Designing a minibinder against a cyanobacterial DUF2007 domain

The surface that the binder covers on this DUF2007 domain-containing protein from Cyanobacteriota is mostly helical. It joins a stretch near the start of the chain to another near the end, and mixes aromatic and aliphatic side chains with polar and acidic ones. All structures and outcomes here are computed by a structural model, so they are plausible predictions that no measurement has checked.

Target sequence: MSWITLRTTAMRWEAELMEQVLAAHGIPARIVDLGLTSYMGMGSPAALQVQSAHQWAARLLLSPIEEELESAD

Starting minibinder, 86 residues: SKKRVERLAMIVLAPIIDYLKEENPEKAEEVIREAYKLPAASEKTRILTVASALKSVFAEGESEEAKRGYKAAETVERIVLEGMGQ

Predicted structure:
Amino acid sequence: MSWITLRTTAMRWEAELMEQVLAAHGIPARIVDLGLTSYMGMGSPAALQVQSAHQWAARLLLSPIEEELESAD
Amino acid sequence: SKKRVERLAMIVLAPIIDYLKEENPEKAEEVIREAYKLPAASEKTRILTVASALKSVFAEGESEEAKRGYKAAETVERIVLEGMGQ
Repeated sequence: MSWITLRTTAMRWEAELMEQVLAAHGIPARIVDLGLTSYMGMGSPAALQVQSAHQWAARLLLSPIEEELESAD
Repeated sequence: SKKRVERLAMIVLAPIIDYLKEENPEKAEEVIREAYKLPAASEKTRILTVASALKSVFAEGESEEAKRGYKAAETVERIVLEGMGQ
């Protein structure tokens, strides 16, 4: 099993909330800090990762959330 | 429509509330009643009230579902308290 990146987020808290959605449906996820490129005090970019076996289930669970958030702006 | 943290928080909490409604409907009613106890409360305040109540409800549970509910509610509470717009 290899970890793959579902998406990156500008703020770590975004990835944390998405991780909790996946956890509620039994999908393990992890958050990789992308801090080498982060701006001090401005953001904490992160990568939300799942194992490759769960990739499509995770995308299905998150896609309505991503569509709603993108259209809200 | 710039209430990104509040929308994500509700998306996280909704399935946890649905789970609680199935397992203990009386407790779920209490959580919702507490959230609307103050009619002029802000949306952030209501989210925090729900998250805190869910933490309390799930702190006594030993199942994997209760542990996940506690962790999710704790995460929402922390993020919303930190005033996360960024």

Each step makes substitutions in the parent sequence, meaning the best design so far, and is compared with it.

1. L8V/G83E is predicted to be helpful and gives the new parent sequence. The model cannot place the starting binder with confidence, but now it finds a pose. V8, in binder helix 1, lies against target W13, L17, I65 and L69, a hydrophobic patch suited to a small aliphatic side chain. E83, in binder helix 4, also rests on target W13, presumably through its methylene groups. Either substitution could be responsible.

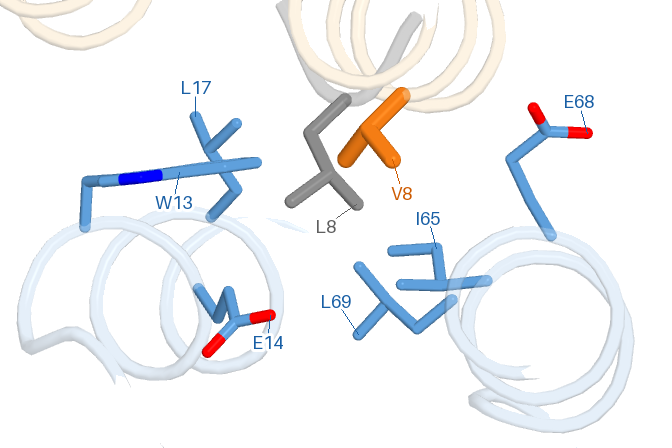
Close-up of L8V, with the old side chain in gray, the new one in orange and target residues, including W13, L17, I65 and L69, in blue. Here and below, any dashes link polar atoms that lie close in one sampled model; the discussion ignores those that don't recur across predictions.

2. T75N/R78N is predicted to be harmless, though no better, so the parent sequence stays. In binder helix 4, N75 keeps threonine's packing against target Q20 and adds a hydrogen bond to it, while N78 gives up arginine's salt bridge to target E16. Elsewhere, binder R4 gains a salt bridge to target E14 and binder I79 leaves target W13. The gains and losses may cancel.

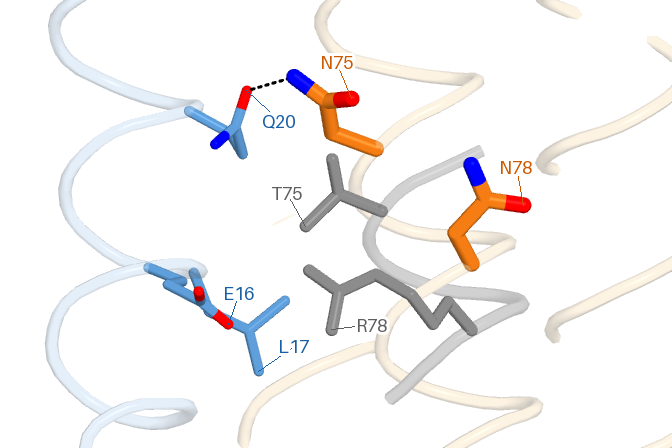
T75N/R78N near target E16, L17 and Q20.

3. R4L/Y19A, both in helix 1, is superior by the score and is carried forward. Binder R4 touches target L69 and hydrogen-bonds to the backbone of target S71. Leucine loses that bond but spreads over target W13, E68, L69 and A72, a largely nonpolar surface that probably suits it better than a charged group. Binder position 19 has no steady contact before or after, so its share is unclear.

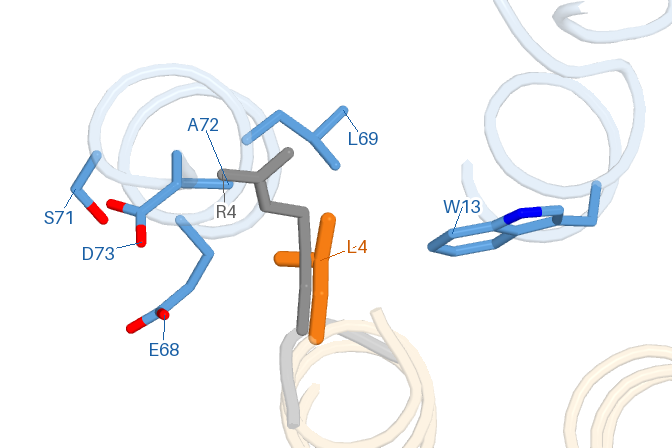
R4L among target W13, E68, L69, S71 and A72.

4. I11L/V12A is predicted to be very helpful and becomes the parent sequence. Binder L11 covers the same target residues as isoleucine did: P64, I65 and E68. Binder V12 presses on target L17, whereas A12 only grazes target V21 and I65. Further along helix 1, binder P15 now meets target V21 and forms a backbone hydrogen bond to target H25, and binder A19 reaches target A24. Less bulk at position 12 may let the helix settle closer, and both new residues also favor helices more than their beta-branched predecessors.

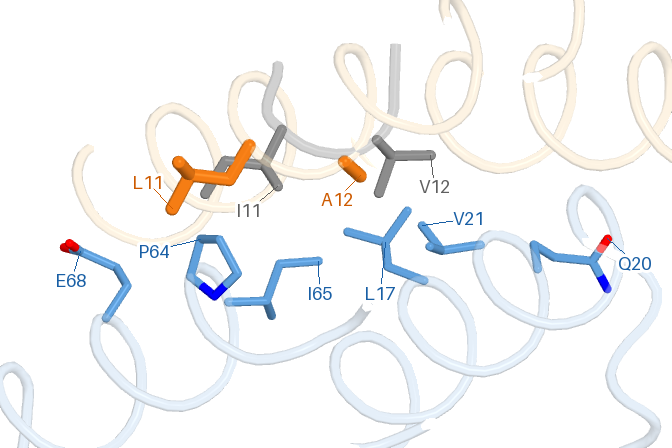
I11L/V12A with target L17, V21, P64, I65 and E68.

5. With L11I/I79H, the design is far inferior by the score, and the pair is discarded. No reliable pose remains. In the parent sequence, binder L11 lies on target P64, I65 and E68, and binder I79 on target W13 and L17. Earlier designs find a pose with isoleucine at position 11, so suspicion falls mainly on the polar histidine introduced over a hydrophobic patch.

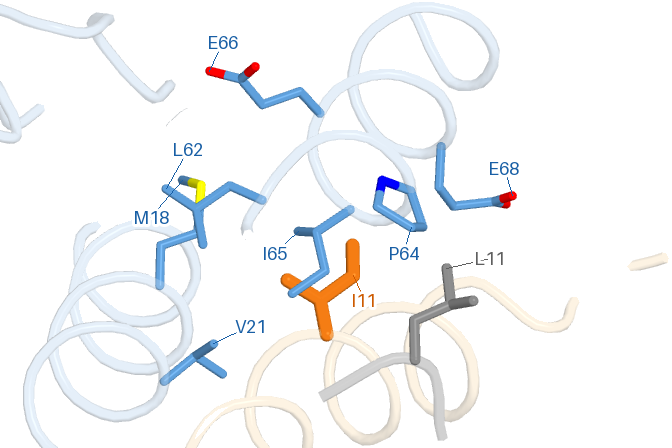
L11I, with the variant laid onto the parent's pose, near target P64, I65 and E68.

6. A9G/E83Y is predicted to be very harmful and is not kept. Binder position 9 only brushes target L17 as either residue. Binder Y83 retains the contact with target W13 and adds target M11, but binder P15 loses its hydrogen bond to target H25 and binder A19 leaves target A24. Glycine may loosen helix 1, or the tyrosine ring may shift the pose.

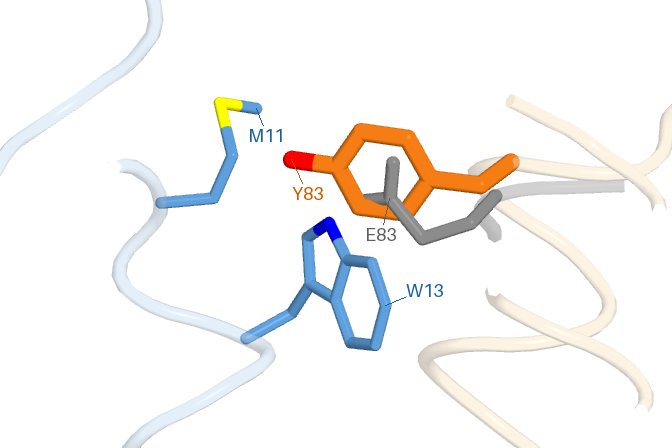
E83Y beside target M11 and W13.

7. L4R/A12V, which restores two starting residues, is far inferior by the score and is dropped. Binder R4 regains its hydrogen bond to the backbone of target S71 and still touches target L69, but lacks leucine's contacts with target W13 and A72. Binder V12 presses on target L17 and V21, where alanine makes only light contact with the target. This agrees with steps 3 and 4, without showing which reversal costs more.

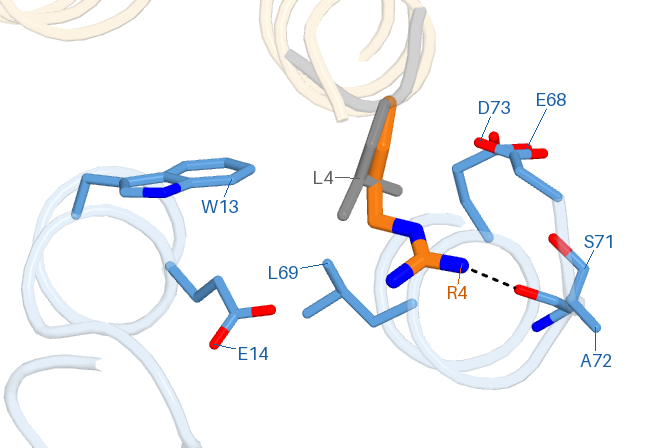
L4R near target W13, L69, S71 and A72.

8. P15S/M84L is predicted to be helpful, and both substitutions enter the parent sequence. Binder S15 keeps proline's contact with target V21 and its backbone hydrogen bond to target H25, and adds another hydrogen bond to that histidine. Serine offers a hydroxyl, and removing proline may also relax helix 1, where binder L4 and V8 now touch target E68. Binder position 84 has no lasting target contact as either residue, though an indirect effect is possible.

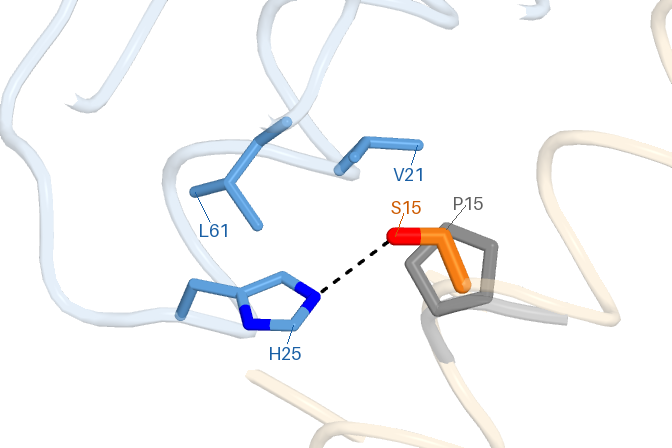
P15S beside target V21 and H25.

9. R7L/A72G leaves the score about level and is not adopted. Binder R7 packs against target E68 and forms a salt bridge with it, while leucine hardly reaches it. In binder helix 4, G72 exchanges alanine's packing on target Q20 for a backbone hydrogen bond to the same residue. Either the salt bridge matters little, or the new bond and some repacking around binder V8 compensate.

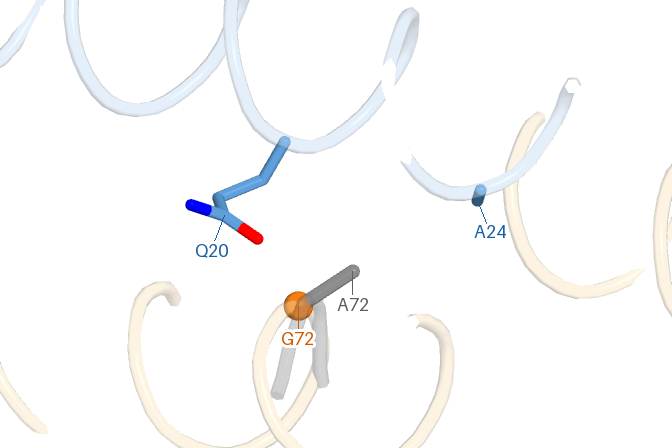
A72G near target Q20 and A24.

10. D18N/E22I is predicted to be harmless but brings no gain, so the parent sequence is unchanged. Binder position 18 just skims target H25 as either residue, and binder position 22 stays clear of the target. Binder I79 picks up a contact with target E16. Removing these two negative charges probably does little because both sit at or beyond the rim of the interface.

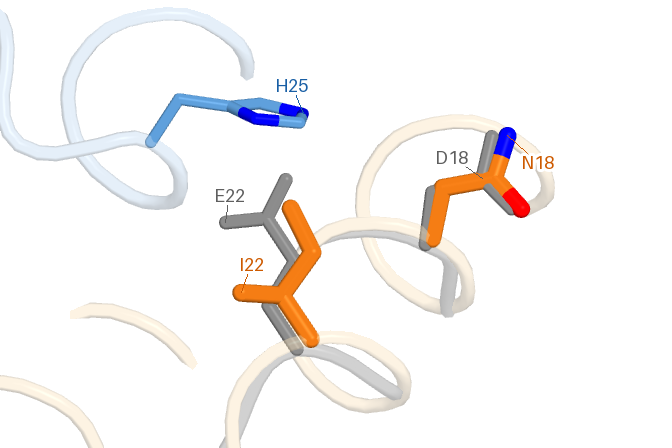
D18N/E22I with target H25.

11. G61I/T75N is neither superior nor inferior by the score and is set aside. Binder position 61 lies in a loop and engages the target in neither form. Binder N75 again adds a hydrogen bond to target Q20, while binder R68 loses its bond to the backbone of target A23. As in step 2, the extra bond brings no net benefit, perhaps because an exposed amide bonds just as well to water.

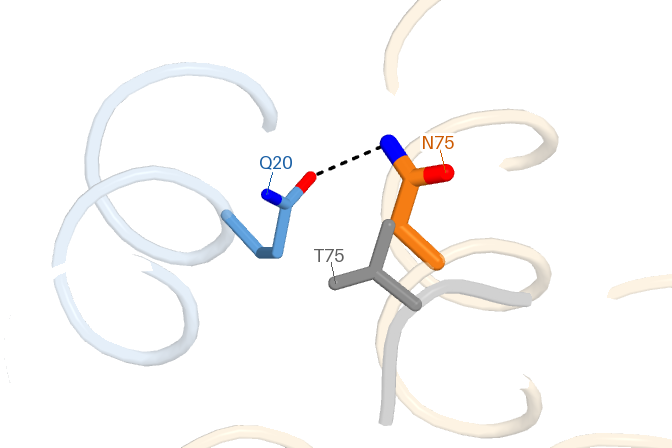
T75N beside target Q20.

12. V8W/I79V is predicted to be harmful and is rejected. Binder V8 touches target W13 and E68, whereas tryptophan sprawls across target W13, E14, L17, M18, I65 and L69. Meanwhile binder L4 loses target E68, L69 and A72, which suggests that the large ring displaces its neighbor. Binder V79 keeps isoleucine's partners, target W13 and L17, but with one carbon fewer may fill that space less well.

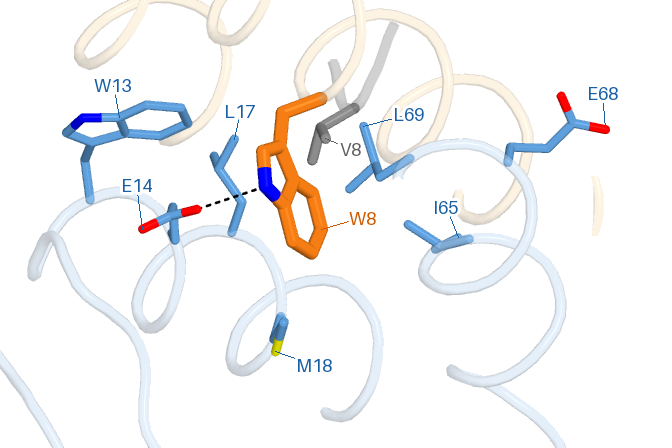
V8W among target W13, E14, L17, M18, I65 and L69.

13. For A12L/R68V the score is far inferior, and the parent sequence stands. Binder L12 pushes against target L17 and V21, as valine does in step 7. Binder V68 still touches target A23 but cannot supply arginine's hydrogen bond to its backbone. In helix 4, binder K71 leaves target Q20 and binder V76 leaves target L17. Step 11 loses the same hydrogen bond without a net penalty, so crowding at position 12 is the likelier cause.

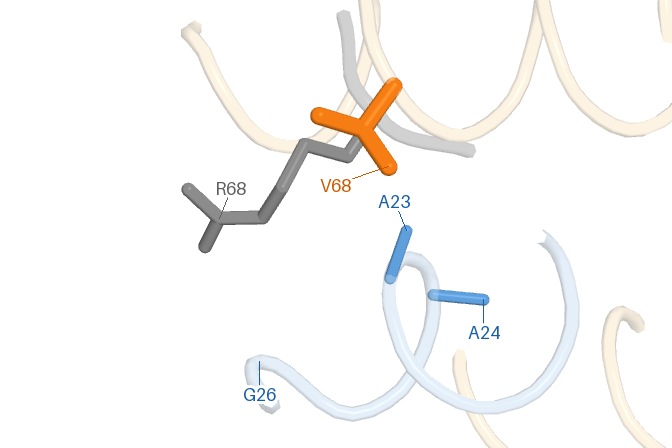
R68V near target A23, A24 and G26.

14. V5I/A9N is predicted to be very harmful and goes no further. In the parent sequence, binder V5 rests on target W13 and binder A9 lightly touches target L17. The variant has no dependable pose, so there are no new contacts to inspect. Both side chains grow, which may crowd the hydrophobic patch, and asparagine, like glycine in step 6, is a poorer helix former than alanine.

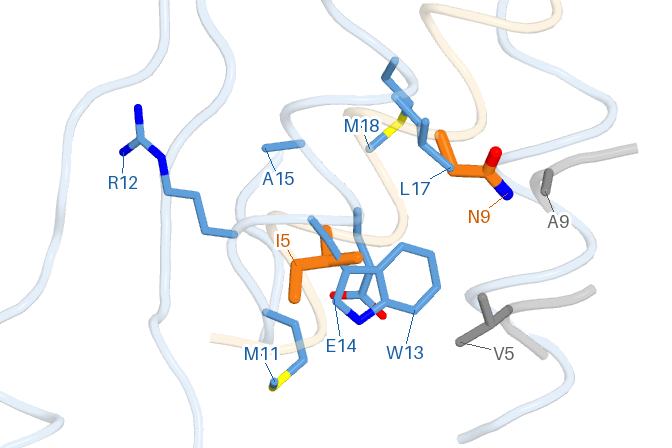
V5I/A9N, with the variant laid onto the parent's pose, near target W13, E14 and L17.

15. R7M/L11F is inferior by the score and is not retained. Binder M7 lies against target E68 but cannot form arginine's salt bridge. Binder F11 keeps target P64 and E68 but loses I65. Since step 9 tolerates losing the salt bridge, an awkward fit of the rigid ring seems more likely to be the problem, although neither substitution is tested alone.

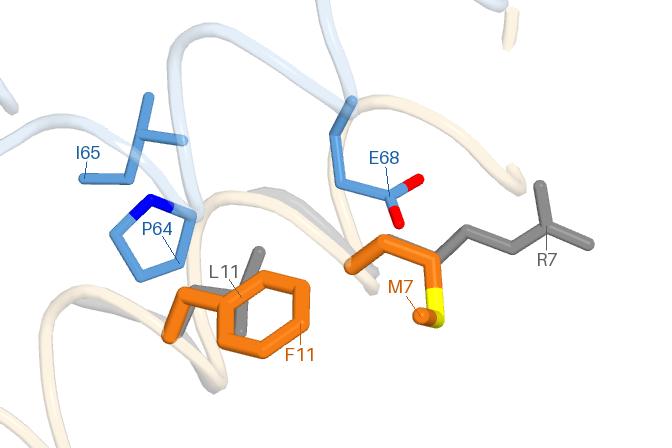
L11F/R7M with target P64, I65 and E68.

16. K71R/I79Y, both in helix 4, is predicted to be very harmful and is discarded. The model can no longer settle on a pose. In the parent sequence, binder K71 lies against target Q20, and binder I79 against target W13 and L17. Lysine to arginine preserves the charge, so the bulky tyrosine is the stronger suspect, echoing histidine in step 5.

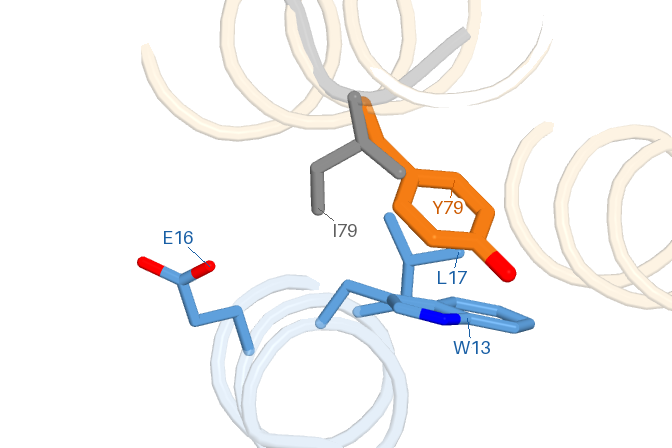
I79Y, with the variant laid onto the parent's pose, near target W13, E16 and L17.

17. L11K/E83Q is predicted to be harmless, without improving on the parent sequence, which stays. Binder K11 gives up target P64 and I65 and touches only target E68, and binder Q83 rests on target W13 as glutamate does. Lysine's charge near the acidic end of the target may offset the lost packing, though no salt bridge appears. The contacts do not fully explain this tolerance.

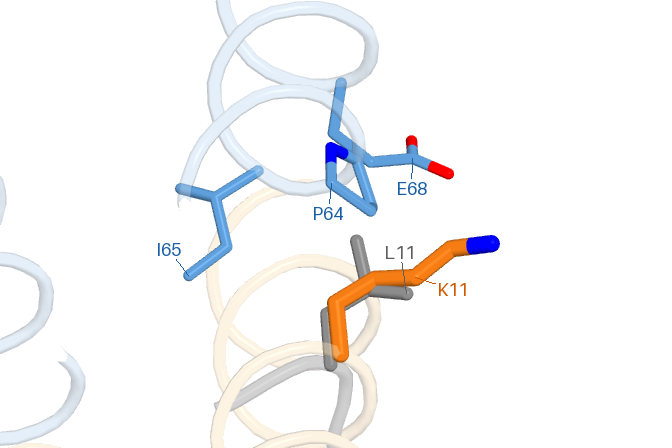
L11K near target P64, I65 and E68.

The best design overall comes from step 8 and carries R4L/L8V/I11L/V12A/P15S/Y19A/G83E/M84L. It is far superior to the start by the score, and its interface is predicted with confidence.

Final sequence: SKKLVERVAMLALASIIDALKEENPEKAEEVIREAYKLPAASEKTRILTVASALKSVFAEGESEEAKRGYKAAETVERIVLEELGQ

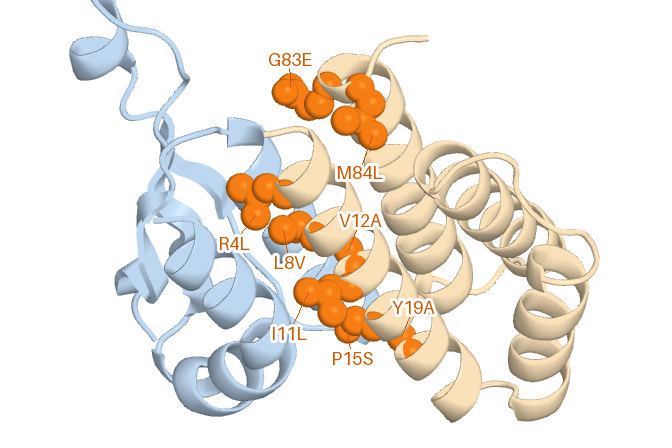
The whole final complex, with the target in pale blue, the binder in pale orange and side chains that differ from the start as orange spheres.

Because every step changes two residues, the preferences of single positions remain inferences. The predictions favor covering target W13 and L17 with modest aliphatic side chains from two helices. Binder L4, V5 and V8 meet target W13 from helix 1, while in helix 4 binder V76 meets target L17 and binder I79 meets both. Binder position 83 also rests on target W13, as glutamate or glutamine. Along helix 1, the model favors leucine at position 11 against target P64, I65 and E68, although lysine appears tolerated. It also favors alanine at binder positions 9 and 12, serine at 15 to hydrogen-bond with target H25, and alanine at 19 against target A24 and H25.

The polar rim seems more forgiving. Binder R7 pairs with target E68, binder R78 with target E16, and binder R68 with the backbone of target A23, while binder K71, A72 and T75 surround target Q20. Each of those three arginine interactions is lost in some variant with no net penalty, and extra hydrogen bonds to target Q20 bring no net gain.

The predictions argue against aromatic rings at binder positions 8, 11, 79 and 83, arginine at 4, glycine or asparagine at 9, and anything larger than alanine at 12. On this surface, a close fit of small and medium side chains is expected to serve better than extra contacts gained through bulk.